# Antibody Fv substitutions against a bacterial uroporphyrin-III C-methyltransferase

## The starting interface

The starting design is an antibody Fv that sits against the last helix of a bacterial uroporphyrin-III C-methyltransferase and holds the target's C-terminal tail between its variable domains. All structures and binding changes described here are computational predictions, with no measurement to confirm them.

Target: MNEIKIKRIYEQTVLSDGYRILVDRIWPRGLTKEKAKIYSWKKEIAPSTELRCWFGHNSERFPEFVEKYEEELRVNRESYLFKDECEELLLLDNITFVFAAKSLNENNAAVLKRWVFRNINNILL

Starting design: VH: QVQLQQSGPRLVRPSQTLSLTCAISGDSISAEYYAWSWIRQSPSRGLEWLGRTYYLDFWANEYAVSVKSRITVNPDTSRNQFTLQLNSVTPEDTALYYCARTEILINKVPKVYWGQGTLVTVSS VL: QSALTQPASVSGSPGQSITISCTGTSSDIGGKKSFTWYQQHPDKAPKVLLYYDNKRASGVSSRFSGSKSGNTASLTISGLQAEDQADYHCSSQASPNEPVFGGGTKLTVL

Folding the sequences together gives this model.
């Protein structure tokens, strides 16, 4: 079963990563394209600069960040094109959203993974 | 094989809080790609989905609009269980309550595992 | 006031085919969303019968089939058998992604 994973871009690349997609607006410091081994860079669906700066990786703001970022995704046509692309890629391999944030679970990639997953999958209950 | 075991009171007074527990064996509540849900059934309203909790890198909760102001579903990872709290109950909350686990992966035949059901009566 | 409308009851004789309908009350319920069908025998929890409109759950007989046209889903049981006597519930999603159920249909096999 192919899945969507999230991973810091600085962690070791492994074959099970599948399609590695950078989901940050800003290119990560200290990495070349060759070392990053990304399939694509989707900065057009990353949080807005305003939202990213407001969040500032502040854990206490994460619940509100989730709401605000999900609203940005809802009104952005590129989000739905991205969801469709993910659905097609998952037929072939895993997808890994890669990100630079230090928090492993309170970051934009985690929110995007949930949004894409929920827009592809129907949860029966 | 995963199993869901329900516990909680069968009689609750109007205006009190209904609290039910669903204990999980055979898998972790923190396993990704599963939703942990509460559903109730009554003769007057049939089946009603109440809400769910699930873990995808962080915990999320989703609640039915009709009960959103009164409901809380909490995971308890240390006890491998999840709870339902429904505040300010009325006789209209009398129902058979189920907990359930459902898979949320796109390419999988869904399996829904149900608890045994708890008939809760709300009356004075 | 269910978001999905089902007949309250339906009956058939062994060997016959019967169809249970389920209609969303708006295009936001049922039209663009998939339907799930549950079978529930007395004193048992419901079990998934069909998902994504017409896909059978594991172990479900090919006598059960489903279809959708617009915001109306149909469950068809062919070759009706005594053990098919049960309640049948349709389900779909209210916007954005809230599971909702029809009122249920009691199937009697005569």
């Amino acid at each position: 079963m192919n899945e969507i994973k999230i991973k810091r871009i600085y962690e070791q690349t492994v074959l099970s990563d599948g399609y590695r997609i950078l989901v940050d607006r800003i290119w990560p410091r200290g990495l070349t394209k060759e070392k990053a081994k990304i399939y694509s860079w989707k900065k057009e669906i990353a949080p807005s600069t305003e939202l990213r700066c407001w969040f500032g990786h502040n854990s206490e703001r994460f619940p509100e960040f989730v709401e605000k970022y999900e609203e940005e995704l809802r009104v952005n046509r590129e989000s739905y094109l991205f969801k469709d692309e993910c659905e097609e890629l998952l037929l072939l391999d895993n997808i890994t959203f890669v990100f630079a944030a230090k928090s492993l679970n309170e970051n934009n990639a985690a929110v995007l993974k949930r949004w894409v997953f929920r827009n592809i999958n129907n949860i029966l209950l | 094989q995963v199993q869901l075991q329900q516990s909680g009171p069968r009689l609750v007074r109007p205006s009190q809080t209904l609290s039910l527990t669903c204990a999980i064996s055979g898998d972790s509540i923190s396993a990704e790609y599963y939703a942990w849900s509460w559903i109730r059934q009554s003769p007057s309203r049939g089946l009603e989905w109440l809400g769910r909790t699930y873990y995808l890198d962080f915990w999320a909760n989703e609640y039915a609009v009709s009960v959103k102001s009164r409901i809380t579903v909490n995971p308890d990872t240390s006890r491998n269980q999840f709870t339902l709290q429904l505040n300010s109950v009325t006789p209209e909350d009398t129902a058979l309550y189920y907990c359930a686990r459902t898979e949320i992966l796109i390419n999988k035949v869904p399996k829904v595992y149900w608890g045994q059901g708890t008939l809760v009566t709300v009356s004075s | 006031q269910s978001a999905l409308t089902q007949p309250a009851s339906v009956s058939g004789s062994p060997g016959q085919s019967i169809t249970i309908s389920c209609t969303g009350t708006s295009s936001d319920i049922g039209g663009k969303k998939s339907f799930t069908w549950y079978q529930q025998h007395p004193d048992k929890a419901p079990k998934v019968l069909l998902y994504y409109d017409n896909k059978r759950a594991s172990g479900v007989s090919s006598r059960f089939s489903g279809s959708k046209s617009g915001n109306t889903a149909s469950l068809t049981i062919s070759g009706l058998q005594a053990e098919d006597q049960a309640d049948y519930h349709c389900s779909s999603q209210a916007s954005p992604n809230e599971p909702v159920f029809g009122g249920g249909t009691k199937l009697t096999v005569l």

Binder residues carry H: or L: for the heavy or light chain, and target residues have no prefix. Numbering is sequential along each chain.

The terminal Leu125 occupies a pocket lined by H:Ile39, H:Trp49, H:Val112, H:Trp114, L:Pro99 and L:Phe101, while H:Ser37, H:Trp49 and H:Arg52 hydrogen-bond to its backbone. CDR-H2 lies along the helix bearing Lys113, Arg114, Phe117 and Arg118. CDR-H3 reaches the end of that helix and Met1.

## The helix face and the tail pocket

Candidate 1 combines H:Y54R with H:I104W and is predicted to impair binding severely. H:Tyr54 rests against Arg114 and hydrogen-bonds to Arg118, whereas arginine puts a positive charge beside both. H:Trp104 keeps the contacts with Phe117 and Ile123 and adds a backbone hydrogen bond to Asn121. Charge repulsion is a plausible cause, although the bulky tryptophan may contribute.

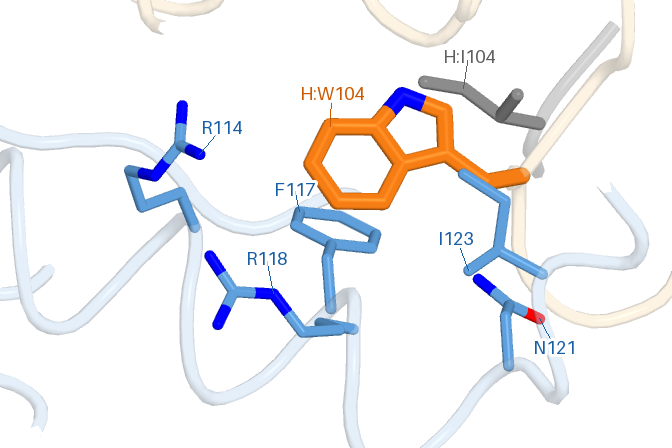
H:I104W, with the old side chain in gray, the new one in orange, and target residues including Phe117, Asn121 and Ile123 in blue. Throughout, dashed lines are the polar contacts of just the one model drawn; the text goes by what most predictions agree on, which may be fewer bonds.

Candidate 2, L:P99L, is predicted to improve binding. Both residues contact Leu125 from CDR-L3, but the longer leucine probably fills the hydrophobic pocket more completely. This design becomes the baseline.

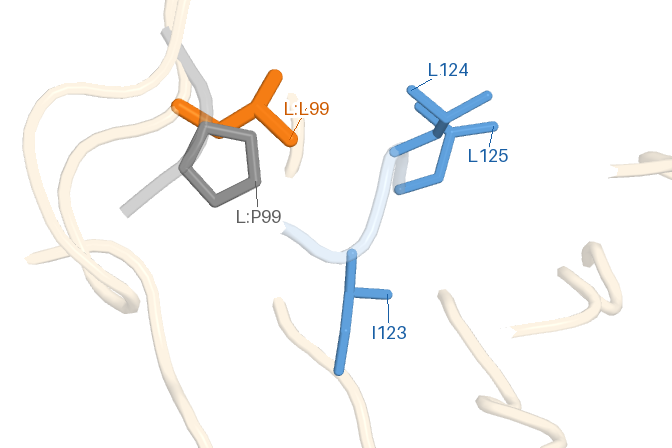
L:P99L beside Ile123, Leu124 and Leu125.

Candidate 3, H:L105S, leaves predicted binding about the same. The CDR-H3 leucine lies against Met1, which serine only grazes. H:Asn107 picks up a Met1 contact, perhaps compensating, and the baseline is retained.

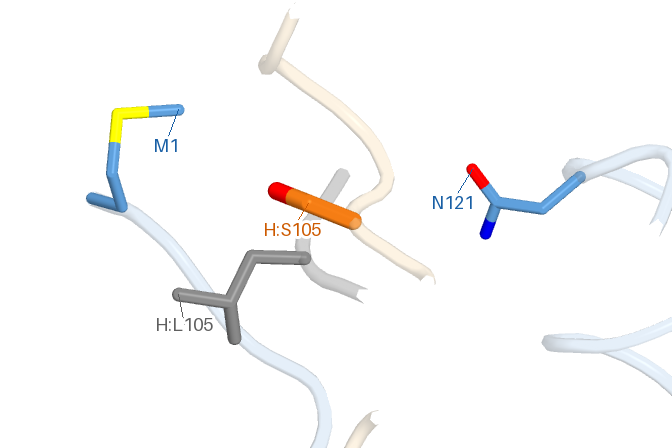
H:L105S near Met1 and Asn121.

In candidate 4, H:L56F is predicted to impair binding sharply. Phenylalanine keeps leucine's contact with Phe117 and also reaches Arg114, so the contacts do not explain the loss. The rigid ring may fit poorly between CDR-H2 and the helix.

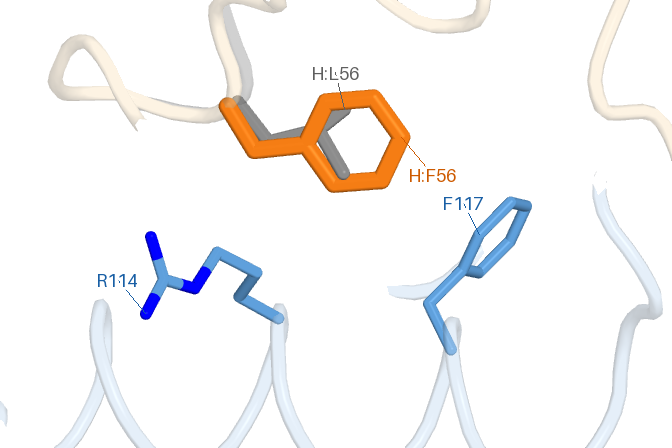
H:L56F beside Arg114 and Phe117.

Candidate 5 pairs H:S37D with H:D57S and is predicted to impair binding greatly. H:Asp37 loses serine's hold on Leu125, and the hydrogen bonds from H:Trp49 and H:Arg52 to that residue also disappear. An acidic group is probably unwelcome so near the target's C-terminus. H:Ser57 meanwhile trades the Lys113 salt bridge for contact with Ala110, and this candidate alone cannot separate the effects.

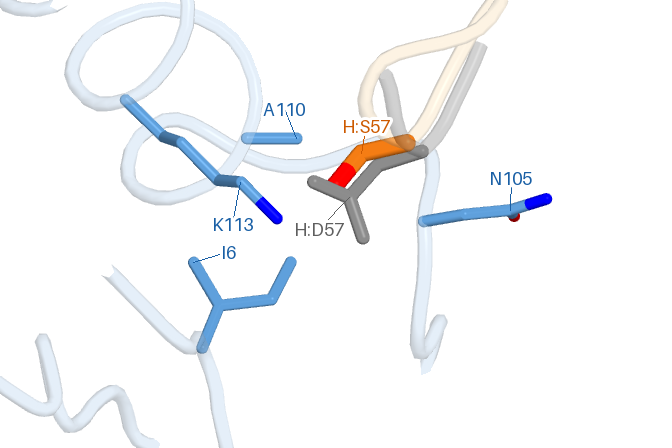
H:D57S among Ile6, Asn105, Ala110 and Lys113.

Candidate 6, carrying H:Y33F and H:R52Y, is predicted to impair binding severely. In the baseline, H:Tyr33 hydrogen-bonds to Glu3 and the Ile4 backbone, and H:Arg52 to the Leu125 backbone. The substitutions remove the hydroxyl and the guanidinium, but the complex is modelled too uncertainly to assign new contacts.

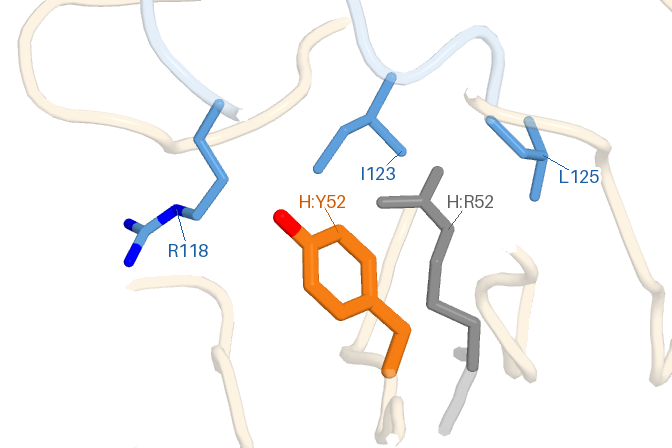
H:R52Y with Arg118, Ile123 and Leu125.

## CDR-H3 and the neighboring loops

Candidate 7 introduces H:E103Q, with essentially no predicted effect on binding. Neither side chain makes lasting contact with the target, which may be why removing the charge matters little. Elsewhere, the salt bridge from H:Glu32 to Lys113 is lost.

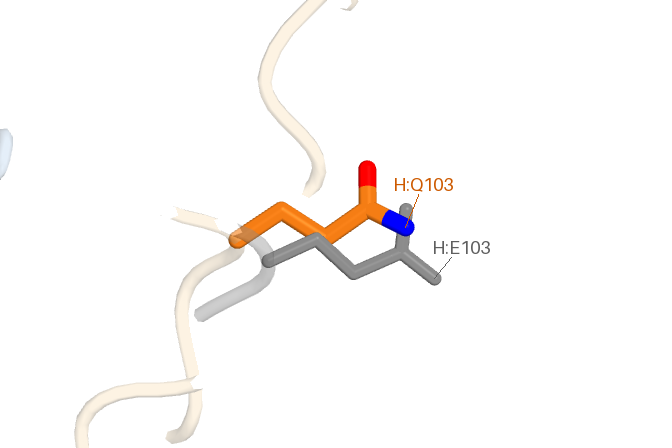
H:E103Q, with no target residue close enough to be drawn.

With H:Y33F and H:I104T, candidate 8 is predicted to bind about as well as the baseline. H:Phe33 gives up the tyrosine's hydrogen bonds and merely brushes Glu3. H:Thr104, branched like isoleucine, stays against Phe117 and Ile123 and adds a backbone hydrogen bond to Asn121. Tolerance of H:Y33F here suggests that H:R52Y is the main liability in candidate 6.

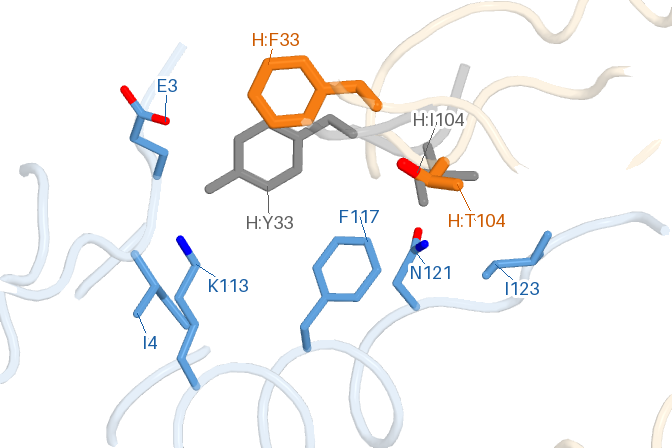
H:I104T and H:Y33F with Glu3, Ile4, Lys113, Phe117, Asn121 and Ile123.

Candidate 9, H:I106L, is predicted to be neutral for binding. Leucine loses contact with Phe117 but still meets Ile120 and Asn121, so either aliphatic shape appears to suit the end of the helix.

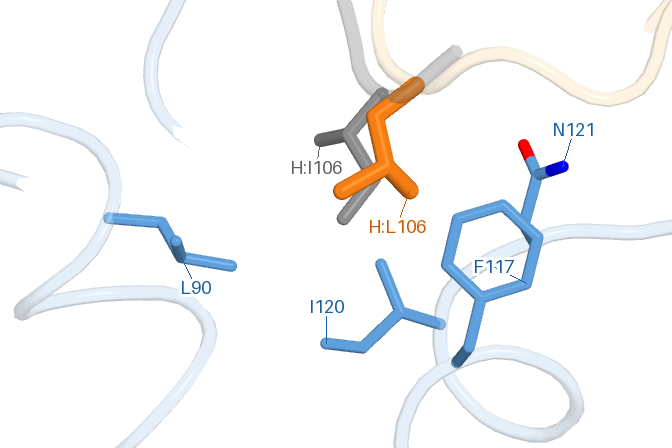
H:I106L near Leu90, Phe117, Ile120 and Asn121.

In candidate 10, H:D57M and H:P110I together are predicted to impair binding. Methionine lies against Ile6, Ala110 and Lys113 but cannot form aspartate's salt bridge, while H:Ile110 contacts Leu124 as proline does. H:Tyr33, H:Tyr54 and H:Leu105 lose contacts with Glu3, Arg114 and Met1, respectively. Either larger side chain could be displacing the loops.

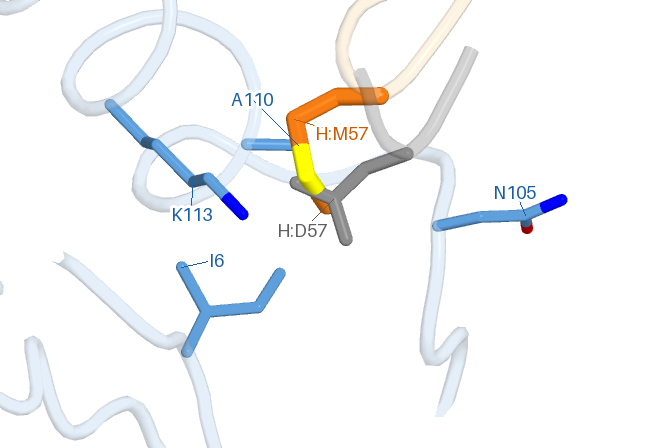
H:D57M among Ile6, Asn105, Ala110 and Lys113.

Candidate 11 joins H:Y33R with H:R52M and is predicted to impair binding greatly. H:Arg33 finds no stable partner. H:Met52 touches Leu124 instead of hydrogen-bonding to Leu125, and H:Ser37 also loses its grip on that residue. As in candidate 5, the loss coincides with disruption of the polar network around the C-terminus.

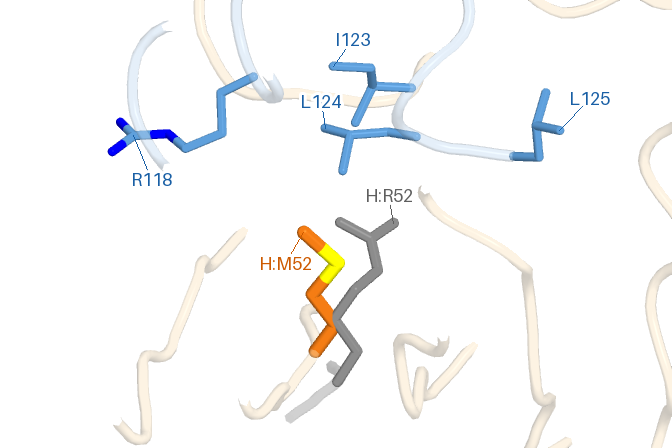
H:R52M with Arg118, Ile123, Leu124 and Leu125.

Candidate 12, with H:L105N and L:L99I, shows little change in predicted binding. Asparagine maintains the Met1 contact, and isoleucine meets Leu125 with a hydrophobic volume similar to leucine's. The baseline still carries only L:P99L.

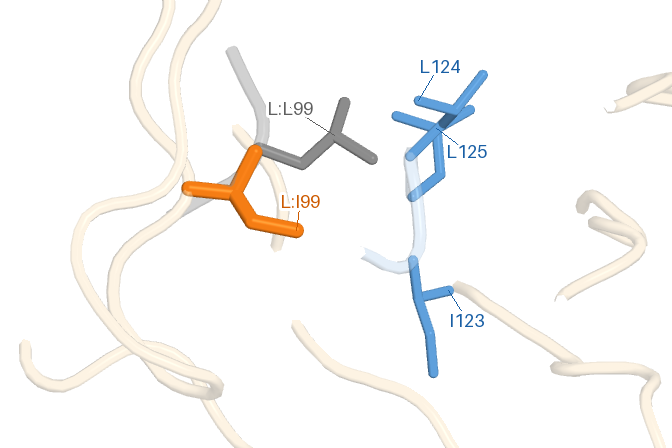
L:L99I beside Ile123, Leu124 and Leu125.

## The basic helix and the N-terminal segment

Candidate 13 combines H:A60S with H:K108E and is predicted to improve binding. H:Ser60 preserves alanine's contact with Arg114 and adds a hydrogen bond to it. H:Glu108 rests against Met1 as lysine does, and its negative charge may better suit the target's amino terminus. Either substitution could account for the gain, and both enter the baseline.

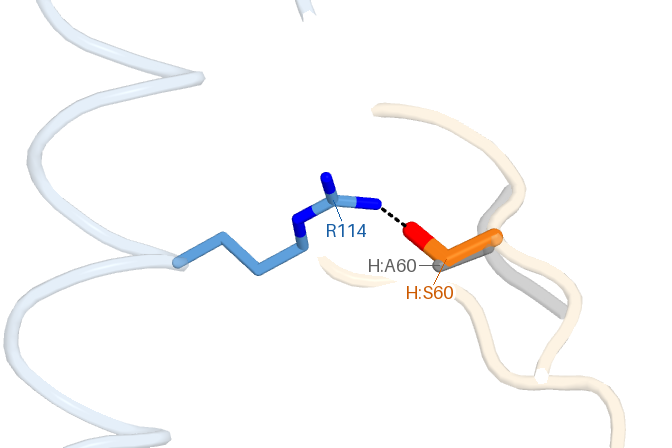
H:A60S beside Arg114.

Candidate 14 makes H:D57S alone, and predicted binding is about unchanged. Serine contacts Ala110, giving up the Lys113 salt bridge and a backbone hydrogen bond to Asn105. These interactions appear dispensable, which points to H:S37D as the damaging substitution in candidate 5, although the baselines differ.

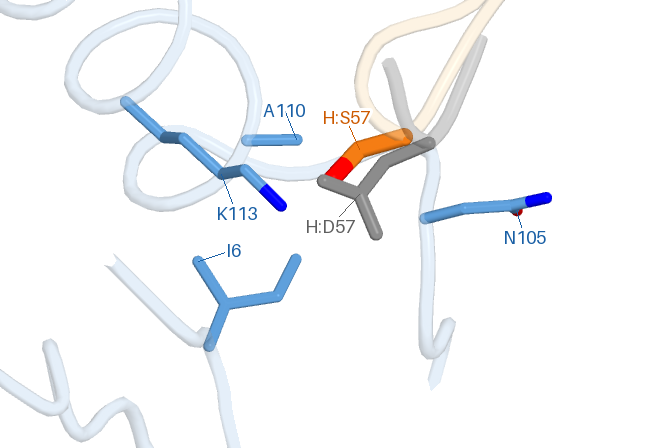
H:D57S near Ile6, Asn105, Ala110 and Lys113.

For candidate 15, H:Y33K is predicted neither to improve nor to impair binding appreciably. The baseline tyrosine hydrogen-bonds to Glu3, Lys113 and the Ile4 backbone and leans on Phe117, whereas lysine holds no steady contact. A well-connected residue can apparently contribute little overall, perhaps because water can satisfy the same polar groups.

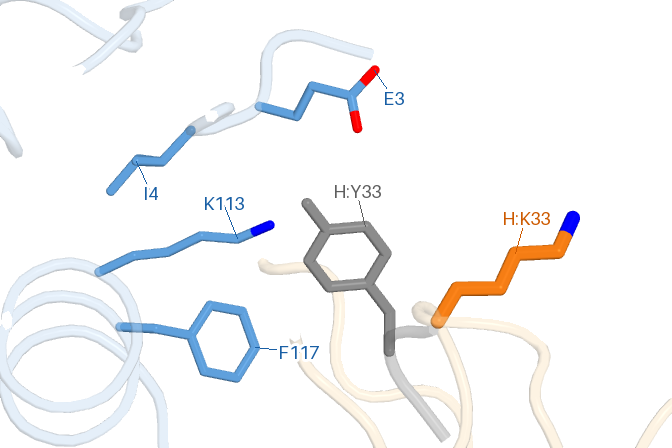
H:Y33K with Glu3, Ile4, Lys113 and Phe117.

Candidate 16 pairs H:D57S with L:N54S and is predicted to leave binding much as it is. H:Ser57 again lacks the salt bridge and only skims the target. Light-chain position 54, in CDR-L2, has no persistent contact with either side chain. Neither substitution is kept.

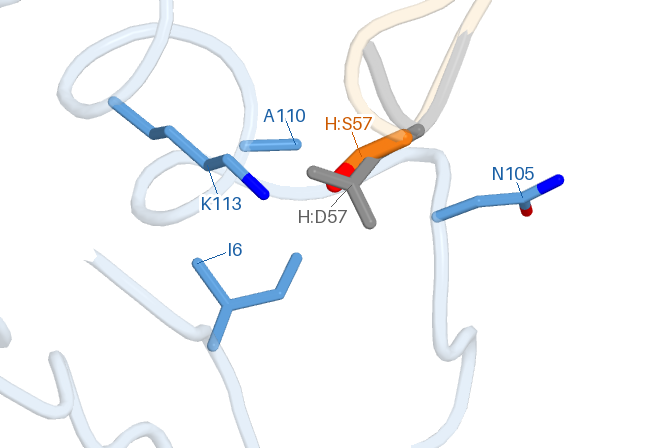
H:D57S with Ile6, Asn105, Ala110 and Lys113.

## The whole interface

The best design is candidate 13, which carries L:P99L, H:A60S and H:K108E. Together these are predicted to improve binding greatly over the starting design, and the interface is modelled with confidence.

Final design: VH: QVQLQQSGPRLVRPSQTLSLTCAISGDSISAEYYAWSWIRQSPSRGLEWLGRTYYLDFWSNEYAVSVKSRITVNPDTSRNQFTLQLNSVTPEDTALYYCARTEILINEVPKVYWGQGTLVTVSS VL: QSALTQPASVSGSPGQSITISCTGTSSDIGGKKSFTWYQQHPDKAPKVLLYYDNKRASGVSSRFSGSKSGNTASLTISGLQAEDQADYHCSSQASPNELVFGGGTKLTVL

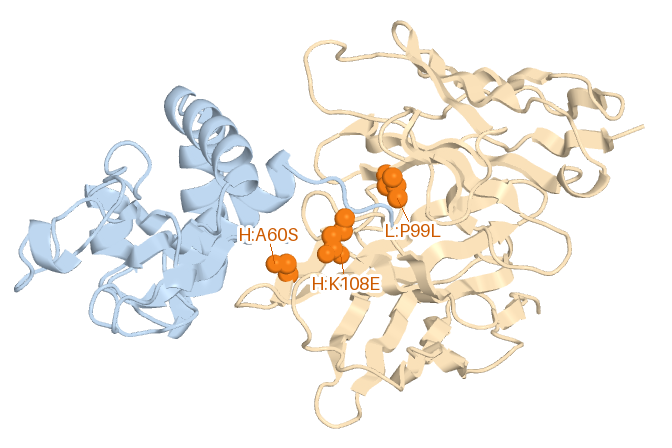
The final complex, with the target in pale blue, the binder in pale orange and the side chains that differ from the start as orange spheres.

The predictions favor a binder that encloses Leu125 in a hydrophobic pocket while hydrogen-bonding to its backbone. This means leucine or isoleucine at L:99, with the small polar H:Ser37, H:Trp49 and the basic H:Arg52 preserved. Along the positively charged helix, they favor neutral or acidic partners: H:Tyr54 and H:Ser60 at Arg114, and H:Glu62 at Arg118. Support for H:Ser60 comes only in combination with H:Glu108. H:Phe58 covers Phe62, Val66, Ala110 and Val111, although, like H:Trp49 and H:Glu62, it is never varied.

Positions H:33, H:103, H:105 and H:106 tolerate some change, and H:57 accepts serine. The predictions disfavor phenylalanine at H:56 and the combination of H:D57M with H:P110I. On the less direct evidence of paired substitutions, they also argue against aspartate at H:37, replacement of H:Arg52, and a positive charge at H:54 beside Arg114 and Arg118.